Interviewer: An exposed phenylalanine, flanked by charged side chains, marks this site on the DUF433 domain-containing protein from Truepera sp.

The target's sequence is: MAIALEPIPLPLTADEHGVVRVTGTRVPIDFIVYDYRNGATAEDIVEHYPTLKLSDVHAVLSYYLEHRREVDAYVAEQEGLANAKRHEVERAYQRKDLRERLLARLQNPPPDSSR

The starting minibinder, 94 residues long, is: SEEEEEEAVTILESLLSVTKELRKLLKKIKEEEDDDDDDDEIDEIEFSLLPAMRDFKYLMHGLKKYEKLLELFPDIKVEIANIKKALKEYFSKR

The two are predicted to dock like this:
Amino acid sequence: MAIALEPIPLPLTADEHGVVRVTGTRVPIDFIVYDYRNGATAEDIVEHYPTLKLSDVHAVLSYYLEHRREVDAYVAEQEGLANAKRHEVERAYQRKDLRERLLARLQNPPPDSSR
Amino acid sequence: SEEEEEEAVTILESLLSVTKELRKLLKKIKEEEDDDDDDDEIDEIEFSLLPAMRDFKYLMHGLKKYEKLLELFPDIKVEIANIKKALKEYFSKR
Repeated sequence: MAIALEPIPLPLTADEHGVVRVTGTRVPIDFIVYDYRNGATAEDIVEHYPTLKLSDVHAVLSYYLEHRREVDAYVAEQEGLANAKRHEVERAYQRKDLRERLLARLQNPPPDSSR
Repeated sequence: SEEEEEEAVTILESLLSVTKELRKLLKKIKEEEDDDDDDDEIDEIEFSLLPAMRDFKYLMHGLKKYEKLLELFPDIKVEIANIKKALKEYFSKR
């Protein structure tokens, strides 16, 4: 009695901009890696991204564990792009008085009143 | 401490900006879907959406140690909840 050992295809596709997603979905691999790093199980990740198959999540995590340096570098590059976007967005929407109002609220919280 | 208050304000300020950008981009995607539009237009909007979504995830993680302070900002809590709901809907189809 013998088990046929067939390769499991890696369910990752890169687009023309270099964004790597789970094949057949719009879910980027760095979102999966980020959730995993923060303690999510594969089942938690499927709940977050319901179009994912559990088997594909496990395949991605297995790949990550075998290629940590490479995947960590990819994730760090995506973090850099997000940081640059944040600065751009902050310039577009930020108000000078907003920061002062937020800080004032933290420093002088409303009194706890029974009324 | 003063350093913790400054960090919390920075996170909240950034969250308010990022949630406005996310709302704008997610609204655009729904409008293109409703018009039976070309997938290329949706792909362009999604390319702008990804960095903002990443930033939102990172800011929400950074906010965890200040979650009690969020009680002082119910308008920000509501906005965060609205964006979480919109992102869940977005990924439920993709």

How do they meet?

Designer: Every structure and binding effect here is computed, with nothing measured. The binder's second and fourth helices cover that phenylalanine, the target's Phe31, while its first and third helices lie against the target's Leu102 and Leu106. Each trial makes swaps in the incumbent, the best binder so far.

Interviewer: What does serine 14 to valine do in the first helix?

Designer: Predicted binding is unchanged, so the serine stays. Ser14 hydrogen-bonds to the target's Glu90, whereas valine rests against Glu90 and Arg86. Packing may roughly repay the lost bond.

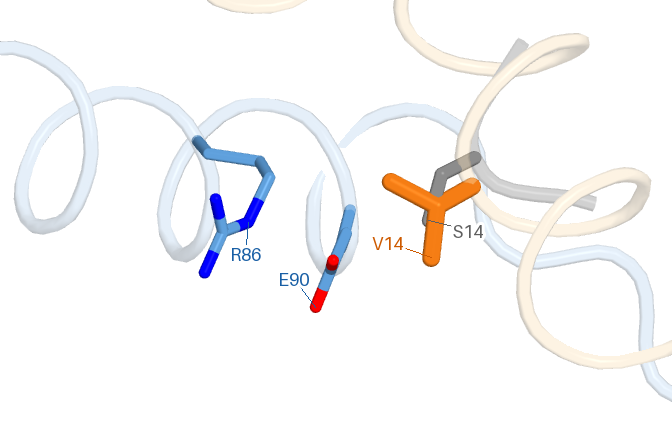
Serine 14 to valine near the target's Arg86 and Glu90, with the old side chain gray, the new one orange and target residues blue. Here and below, any dashes link polar atoms that lie close in one sampled model; some don't hold up in repeat predictions, and the text doesn't count them.

Interviewer: And glutamate 13 to arginine, histidine 61 to aspartate and arginine 94 to glutamine together?

Designer: That ranks worse and is dropped. Position 13 loses its salt bridge to the target's Arg99, position 61 shifts its hydrogen bond from the target's Asn38 to Tyr34, and Gln94 only grazes the target. The charge reversal is a plausible culprit, but no swap is isolated.

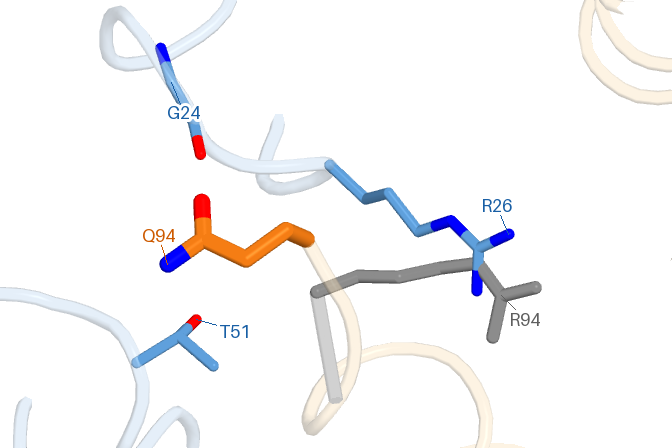
Arginine 94 to glutamine, with the target's Gly24, Arg26 and Thr51.

Interviewer: How about tyrosine 58 to proline, in the second helix?

Designer: It is predicted to be harmless, though it isn't kept. Tyrosine lies against the target's Tyr34 and Glu79, while proline touches Asn38. The binder's Phe47 gains contact with the target's Gln78 and Leu81, perhaps compensating.

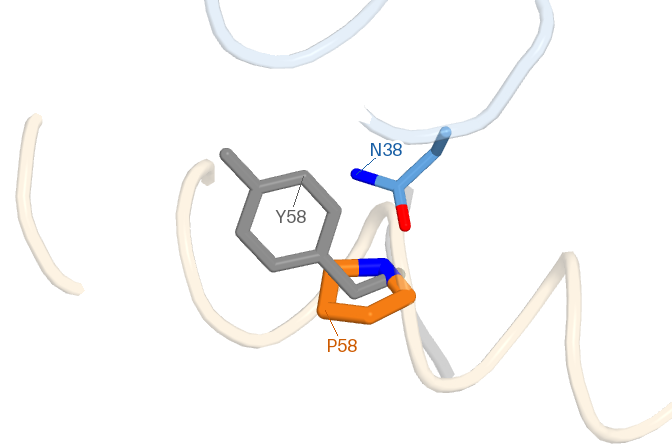
Tyrosine 58 to proline near the target's Asn38, with the old binder overlaid on the new pose.

Interviewer: What follows from leucine 16 to tyrosine with arginine 54 to asparagine?

Designer: Predicted binding is greatly reduced, and the incumbent stands. Either residue at 16 touches the target's Leu98. Arg54, on the second helix, forms a salt bridge with the target's Asp30, lies on Phe31 and hydrogen-bonds to Gln78; the shorter, neutral asparagine manages only a hydrogen bond to Asp30. That suggests position 54 matters, though Tyr16 could contribute.

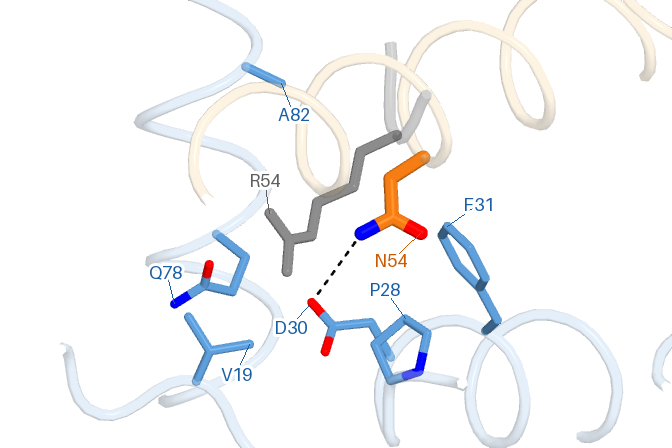
Arginine 54 to asparagine, with the target's Asp30, Phe31 and Gln78.

Interviewer: Take glutamate 21 to tyrosine, lysine 57 to tyrosine and leucine 72 to aspartate.

Designer: The set is predicted to impair binding and is discarded. Positions 21 and 57 lose salt bridges to the target's Lys85 and Asp35, respectively. On the third helix, Leu72 nestles against the target's Leu106 and Pro109, a nonpolar patch that aspartate hardly reaches. Any of these losses could be responsible.

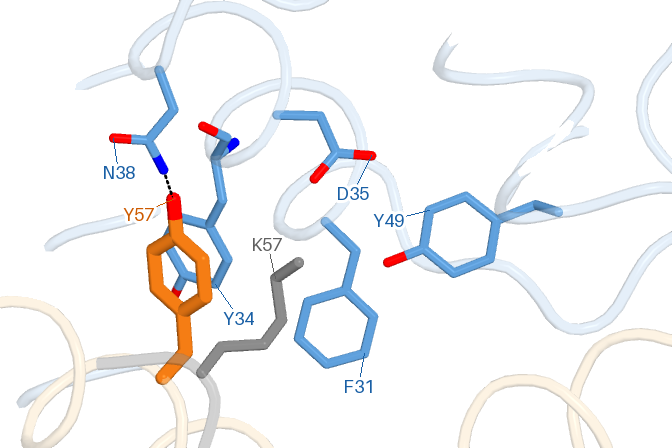
Lysine 57 to tyrosine, with the target's Phe31, Tyr34, Asp35, Asn38 and Tyr49.

Interviewer: What about arginine 94 to tryptophan, at the binder's C-terminus?

Designer: It ranks better and becomes the incumbent. Arg94 makes backbone hydrogen bonds with the target's Arg26 and Thr51; tryptophan instead leans on Gly24, and the binder's Glu33 gains a salt bridge to the target's Arg26. Removing a positive charge beside that arginine may help, an effect the accompanying swaps could have masked with glutamine earlier.

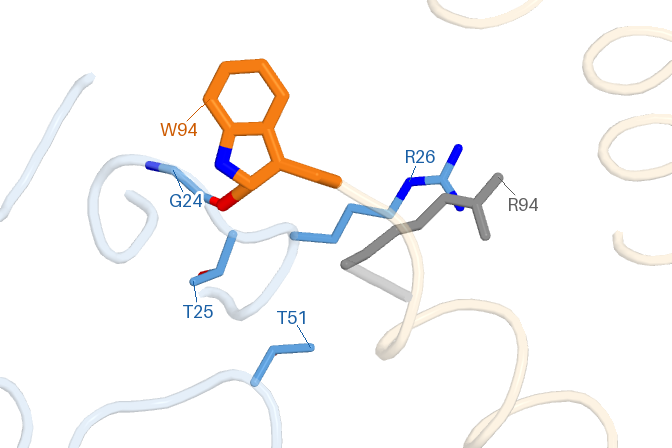
Arginine 94 to tryptophan, with the target's Gly24, Arg26 and Thr51.

Interviewer: And proline 51 to leucine with tyrosine 90 to phenylalanine?

Designer: The pair ranks about level and isn't adopted. On the second helix, Pro51 touches the target's Lys85, and leucine adds Leu81 and Ala82. On the fourth, either ring at 90 lies against the target's Arg26. Packing lost by the binder's Leu50, Ala52 and Arg54 may offset the gain.

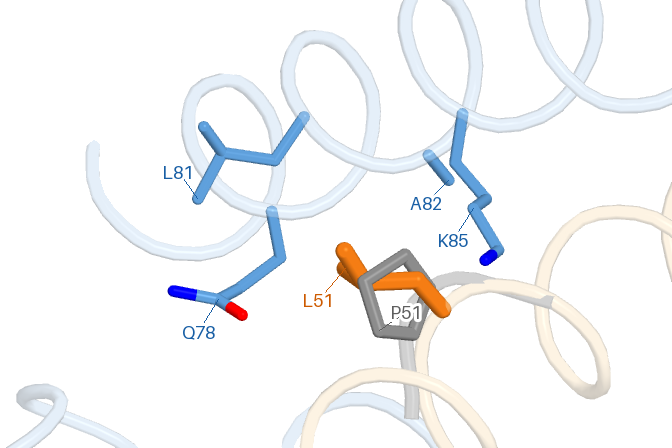
Proline 51 to leucine, with the target's Leu81, Ala82 and Lys85.

Interviewer: How does glutamate 6 to aspartate fare with tyrosine 90 to glutamate?

Designer: It ranks far worse, so neither stays. Asp6 keeps the salt bridge to the target's Arg99 but loses a backbone hydrogen bond. Glu90 scarcely meets the target's Arg26, which also loses the binder's Glu33 and Phe91. That arginine may prefer a flat ring here to an opposite charge, although the two swaps aren't separated.

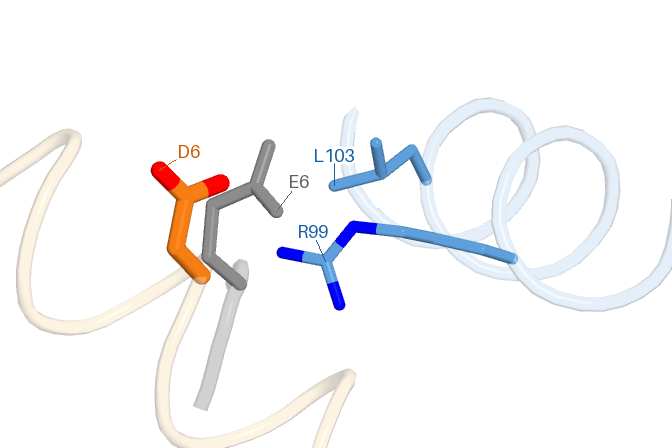
Glutamate 6 to aspartate, with the target's Arg99 and Leu103.

Interviewer: What does aspartate 43 to serine do, in the second helix?

Designer: Predicted binding is unchanged, as is the incumbent. Asp43 sits near the target's similarly charged Glu16, and serine hydrogen-bonds to it instead. However, the binder's Glu44 now approaches that glutamate, so the repulsion may simply move.

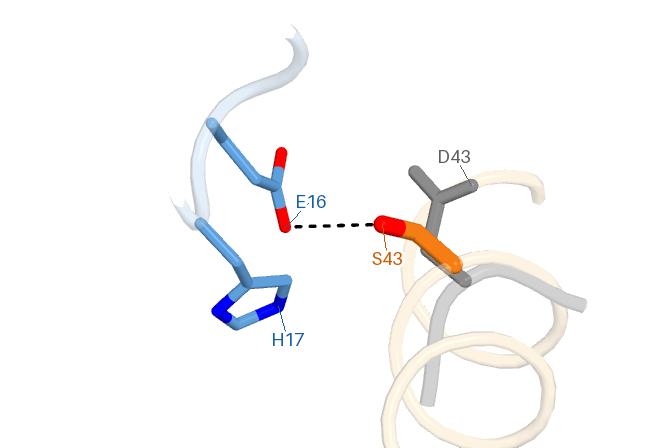
Aspartate 43 to serine, with the target's Glu16 and His17.

Interviewer: Consider serine 17 to alanine with tryptophan 94 to glutamine.

Designer: Together they are predicted to improve binding, and both carry forward. On the first helix, Ser17 touches the target's Val89; alanine also meets Tyr93. Gln94 merely brushes the target's Gly24, where tryptophan rested. Alanine suits helices and nonpolar neighbours, and glutamine keeps the terminal side chain uncharged, but neither can claim the credit alone.

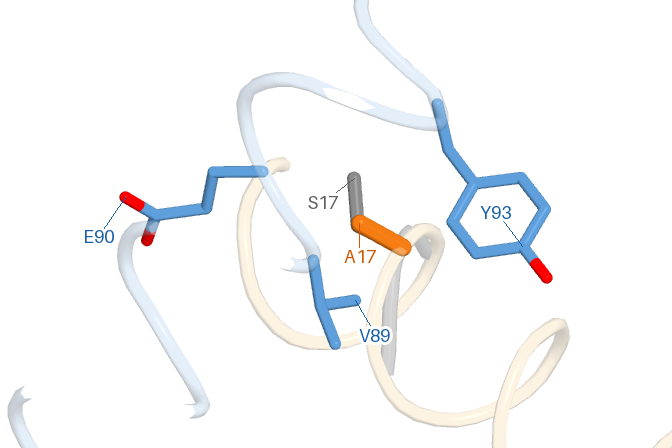
Serine 17 to alanine, with the target's Val89, Glu90 and Tyr93.

Interviewer: What if aspartate 43 to serine joins tyrosine 90 to phenylalanine?

Designer: They rank alongside the incumbent, which stays. Asp43 has no stable partner in this incumbent, while serine hydrogen-bonds to the target's Glu16, again with the binder's Glu44 close by. Phe90 preserves tyrosine's contacts with the target's Arg26.

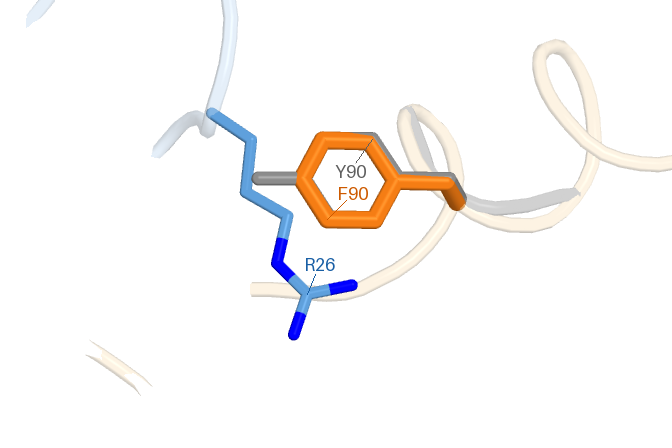
Tyrosine 90 to phenylalanine, beside the target's Arg26.

Interviewer: And aspartate 55 to valine, in the second helix?

Designer: By the model, binding is about as likely, so it isn't kept. Both side chains sit against the target's Ala82 and Arg86. Valine gives up a hydrogen bond to that arginine's backbone, perhaps balanced by being easier to bury.

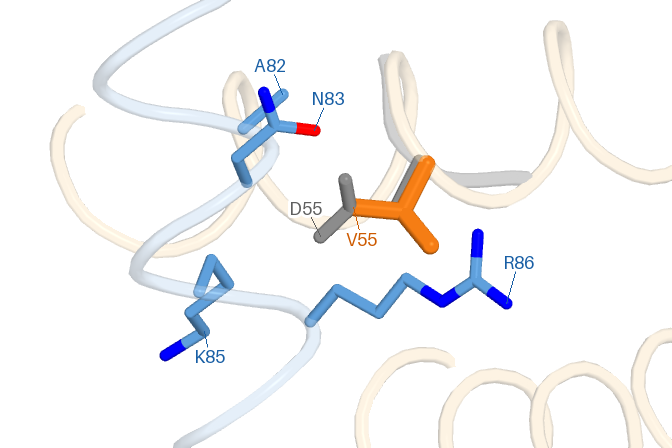
Aspartate 55 to valine, with the target's Ala82, Lys85 and Arg86.

Interviewer: What about tyrosine 90 to phenylalanine alone?

Designer: It is predicted to be harmless, without displacing the incumbent. The packing and backbone hydrogen bond with the target's Arg26 both survive, suggesting that the hydroxyl is dispensable.

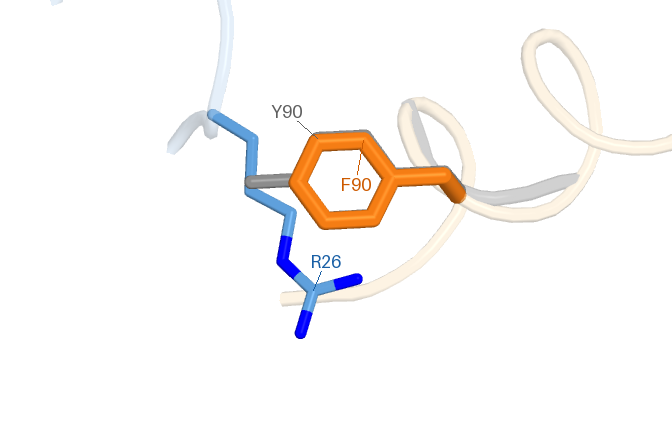
Tyrosine 90 to phenylalanine, with the target's Arg26.

Interviewer: How does glutamate 6 to asparagine fare, in the first helix?

Designer: It ranks about the same, and glutamate remains. A hydrogen bond replaces the salt bridge to the target's Arg99, and the backbone hydrogen bond persists. Charge seems optional here, possibly because the binder's Glu13 also pairs with that arginine.

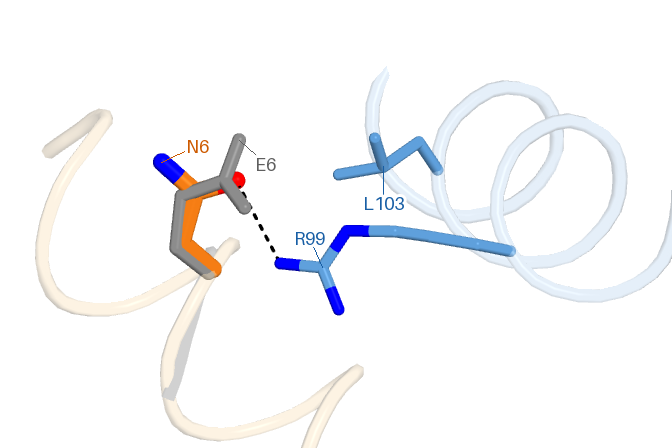
Glutamate 6 to asparagine, with the target's Arg99 and Leu103.

Interviewer: Take proline 51 to leucine, aspartate 55 to valine and tyrosine 90 to phenylalanine together.

Designer: Predicted binding is improved, giving a new incumbent. Leu51 adds the target's Leu81 to proline's contact with Lys85. Val55 loses aspartate's hydrogen bond but reaches the target's Lys85 as well as Ala82 and Arg86, while Phe90 holds the target's Arg26. Positions 51 and 55 lie a helical turn apart and may form a continuous nonpolar patch. None of these swaps ranks better in its earlier trials, so the gain belongs to the combination.

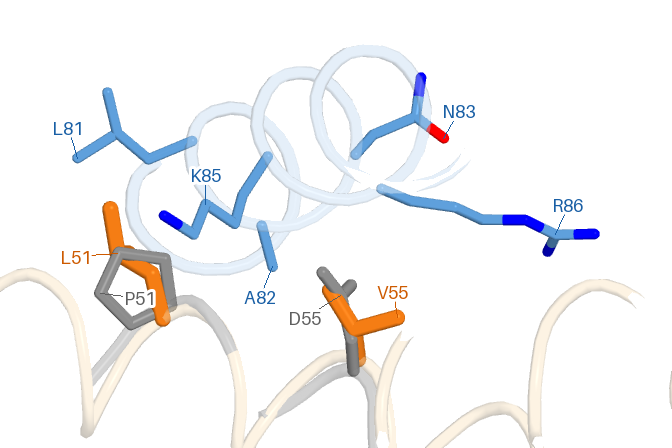
Aspartate 55 to valine and proline 51 to leucine, with the target's Leu81, Ala82, Lys85 and Arg86.

Interviewer: What does valine 9 to leucine do, in the first helix?

Designer: It leaves predicted binding unchanged and isn't adopted. Valine already touches the target's Arg99, Leu102 and Leu103. Leucine extends to Leu106, and the contacts don't explain why that brings no gain.

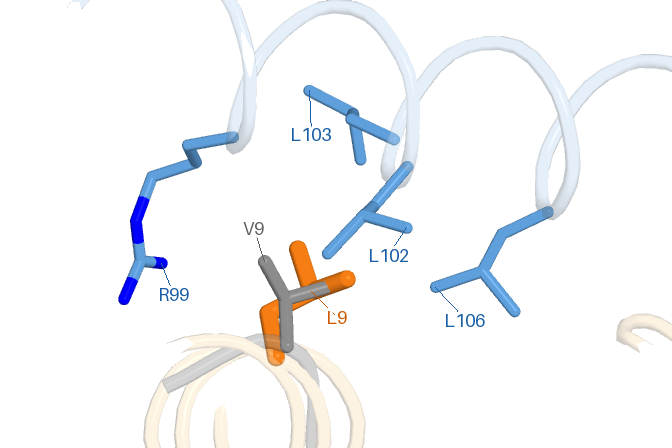
Valine 9 to leucine, with the target's Arg99, Leu102, Leu103 and Leu106.

Interviewer: And phenylalanine 47 to methionine, in the second helix?

Designer: The ranking hardly moves, so phenylalanine stays. Its ring spans the target's His17 and Val19, while methionine keeps only His17. New hydrogen bonds elsewhere, including the binder's Ser48 to the target's Lys85, may compensate.

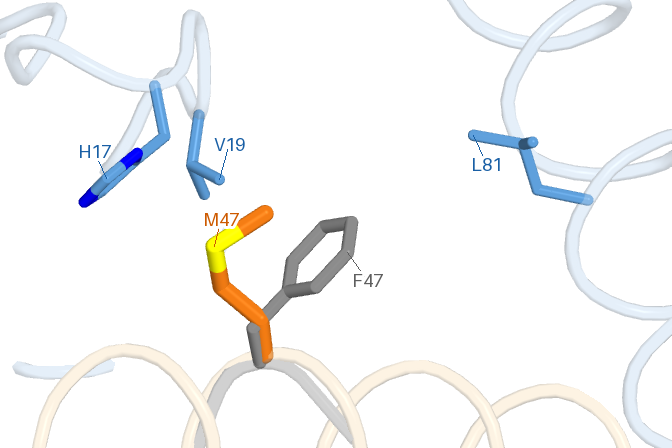
Phenylalanine 47 to methionine, with the target's His17, Val19 and Leu81.

Interviewer: Which design is best overall?

Designer: The one carrying serine 17 to alanine, proline 51 to leucine, aspartate 55 to valine, tyrosine 90 to phenylalanine and arginine 94 to glutamine. It ranks far better than the start, and its interface is predicted with confidence.

Its sequence is: SEEEEEEAVTILESLLAVTKELRKLLKKIKEEEDDDDDDDEIDEIEFSLLLAMRVFKYLMHGLKKYEKLLELFPDIKVEIANIKKALKEFFSKQ

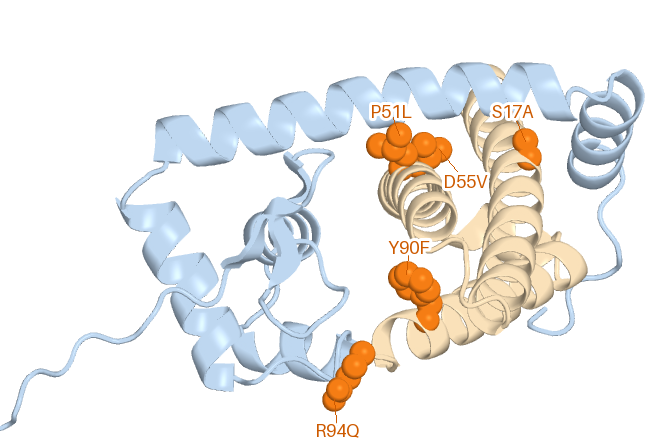
The final complex, with the target pale blue, the binder pale orange and side chains that differ from the start as orange spheres.

Interviewer: So what does this target want from a binder?

Designer: Around the target's Phe31, the predictions favor nonpolar cover from the binder's Met53 and Phe91, plus long, positive side chains at 54 and 57 that reach the target's Asp30 and Asp35. They favor nonpolar residues at 51 and 55 together, alanine at 17, an aromatic ring at 90 against the target's Arg26, and an uncharged side chain at 94. The target's helix bearing Arg99 and Leu106 is met by an acid at binder position 13 and hydrophobic residues at 9, 72 and 73.

Binder positions 6, 14, 43, 47 and 58 each tolerate a swap. The predictions argue against shortening Arg54, replacing Lys57 or Glu21 with tyrosine, reversing the charge at 13, or putting acids at 72 or 90. Those warnings, like most of the gains, come from combined swaps, so each position's share remains an inference.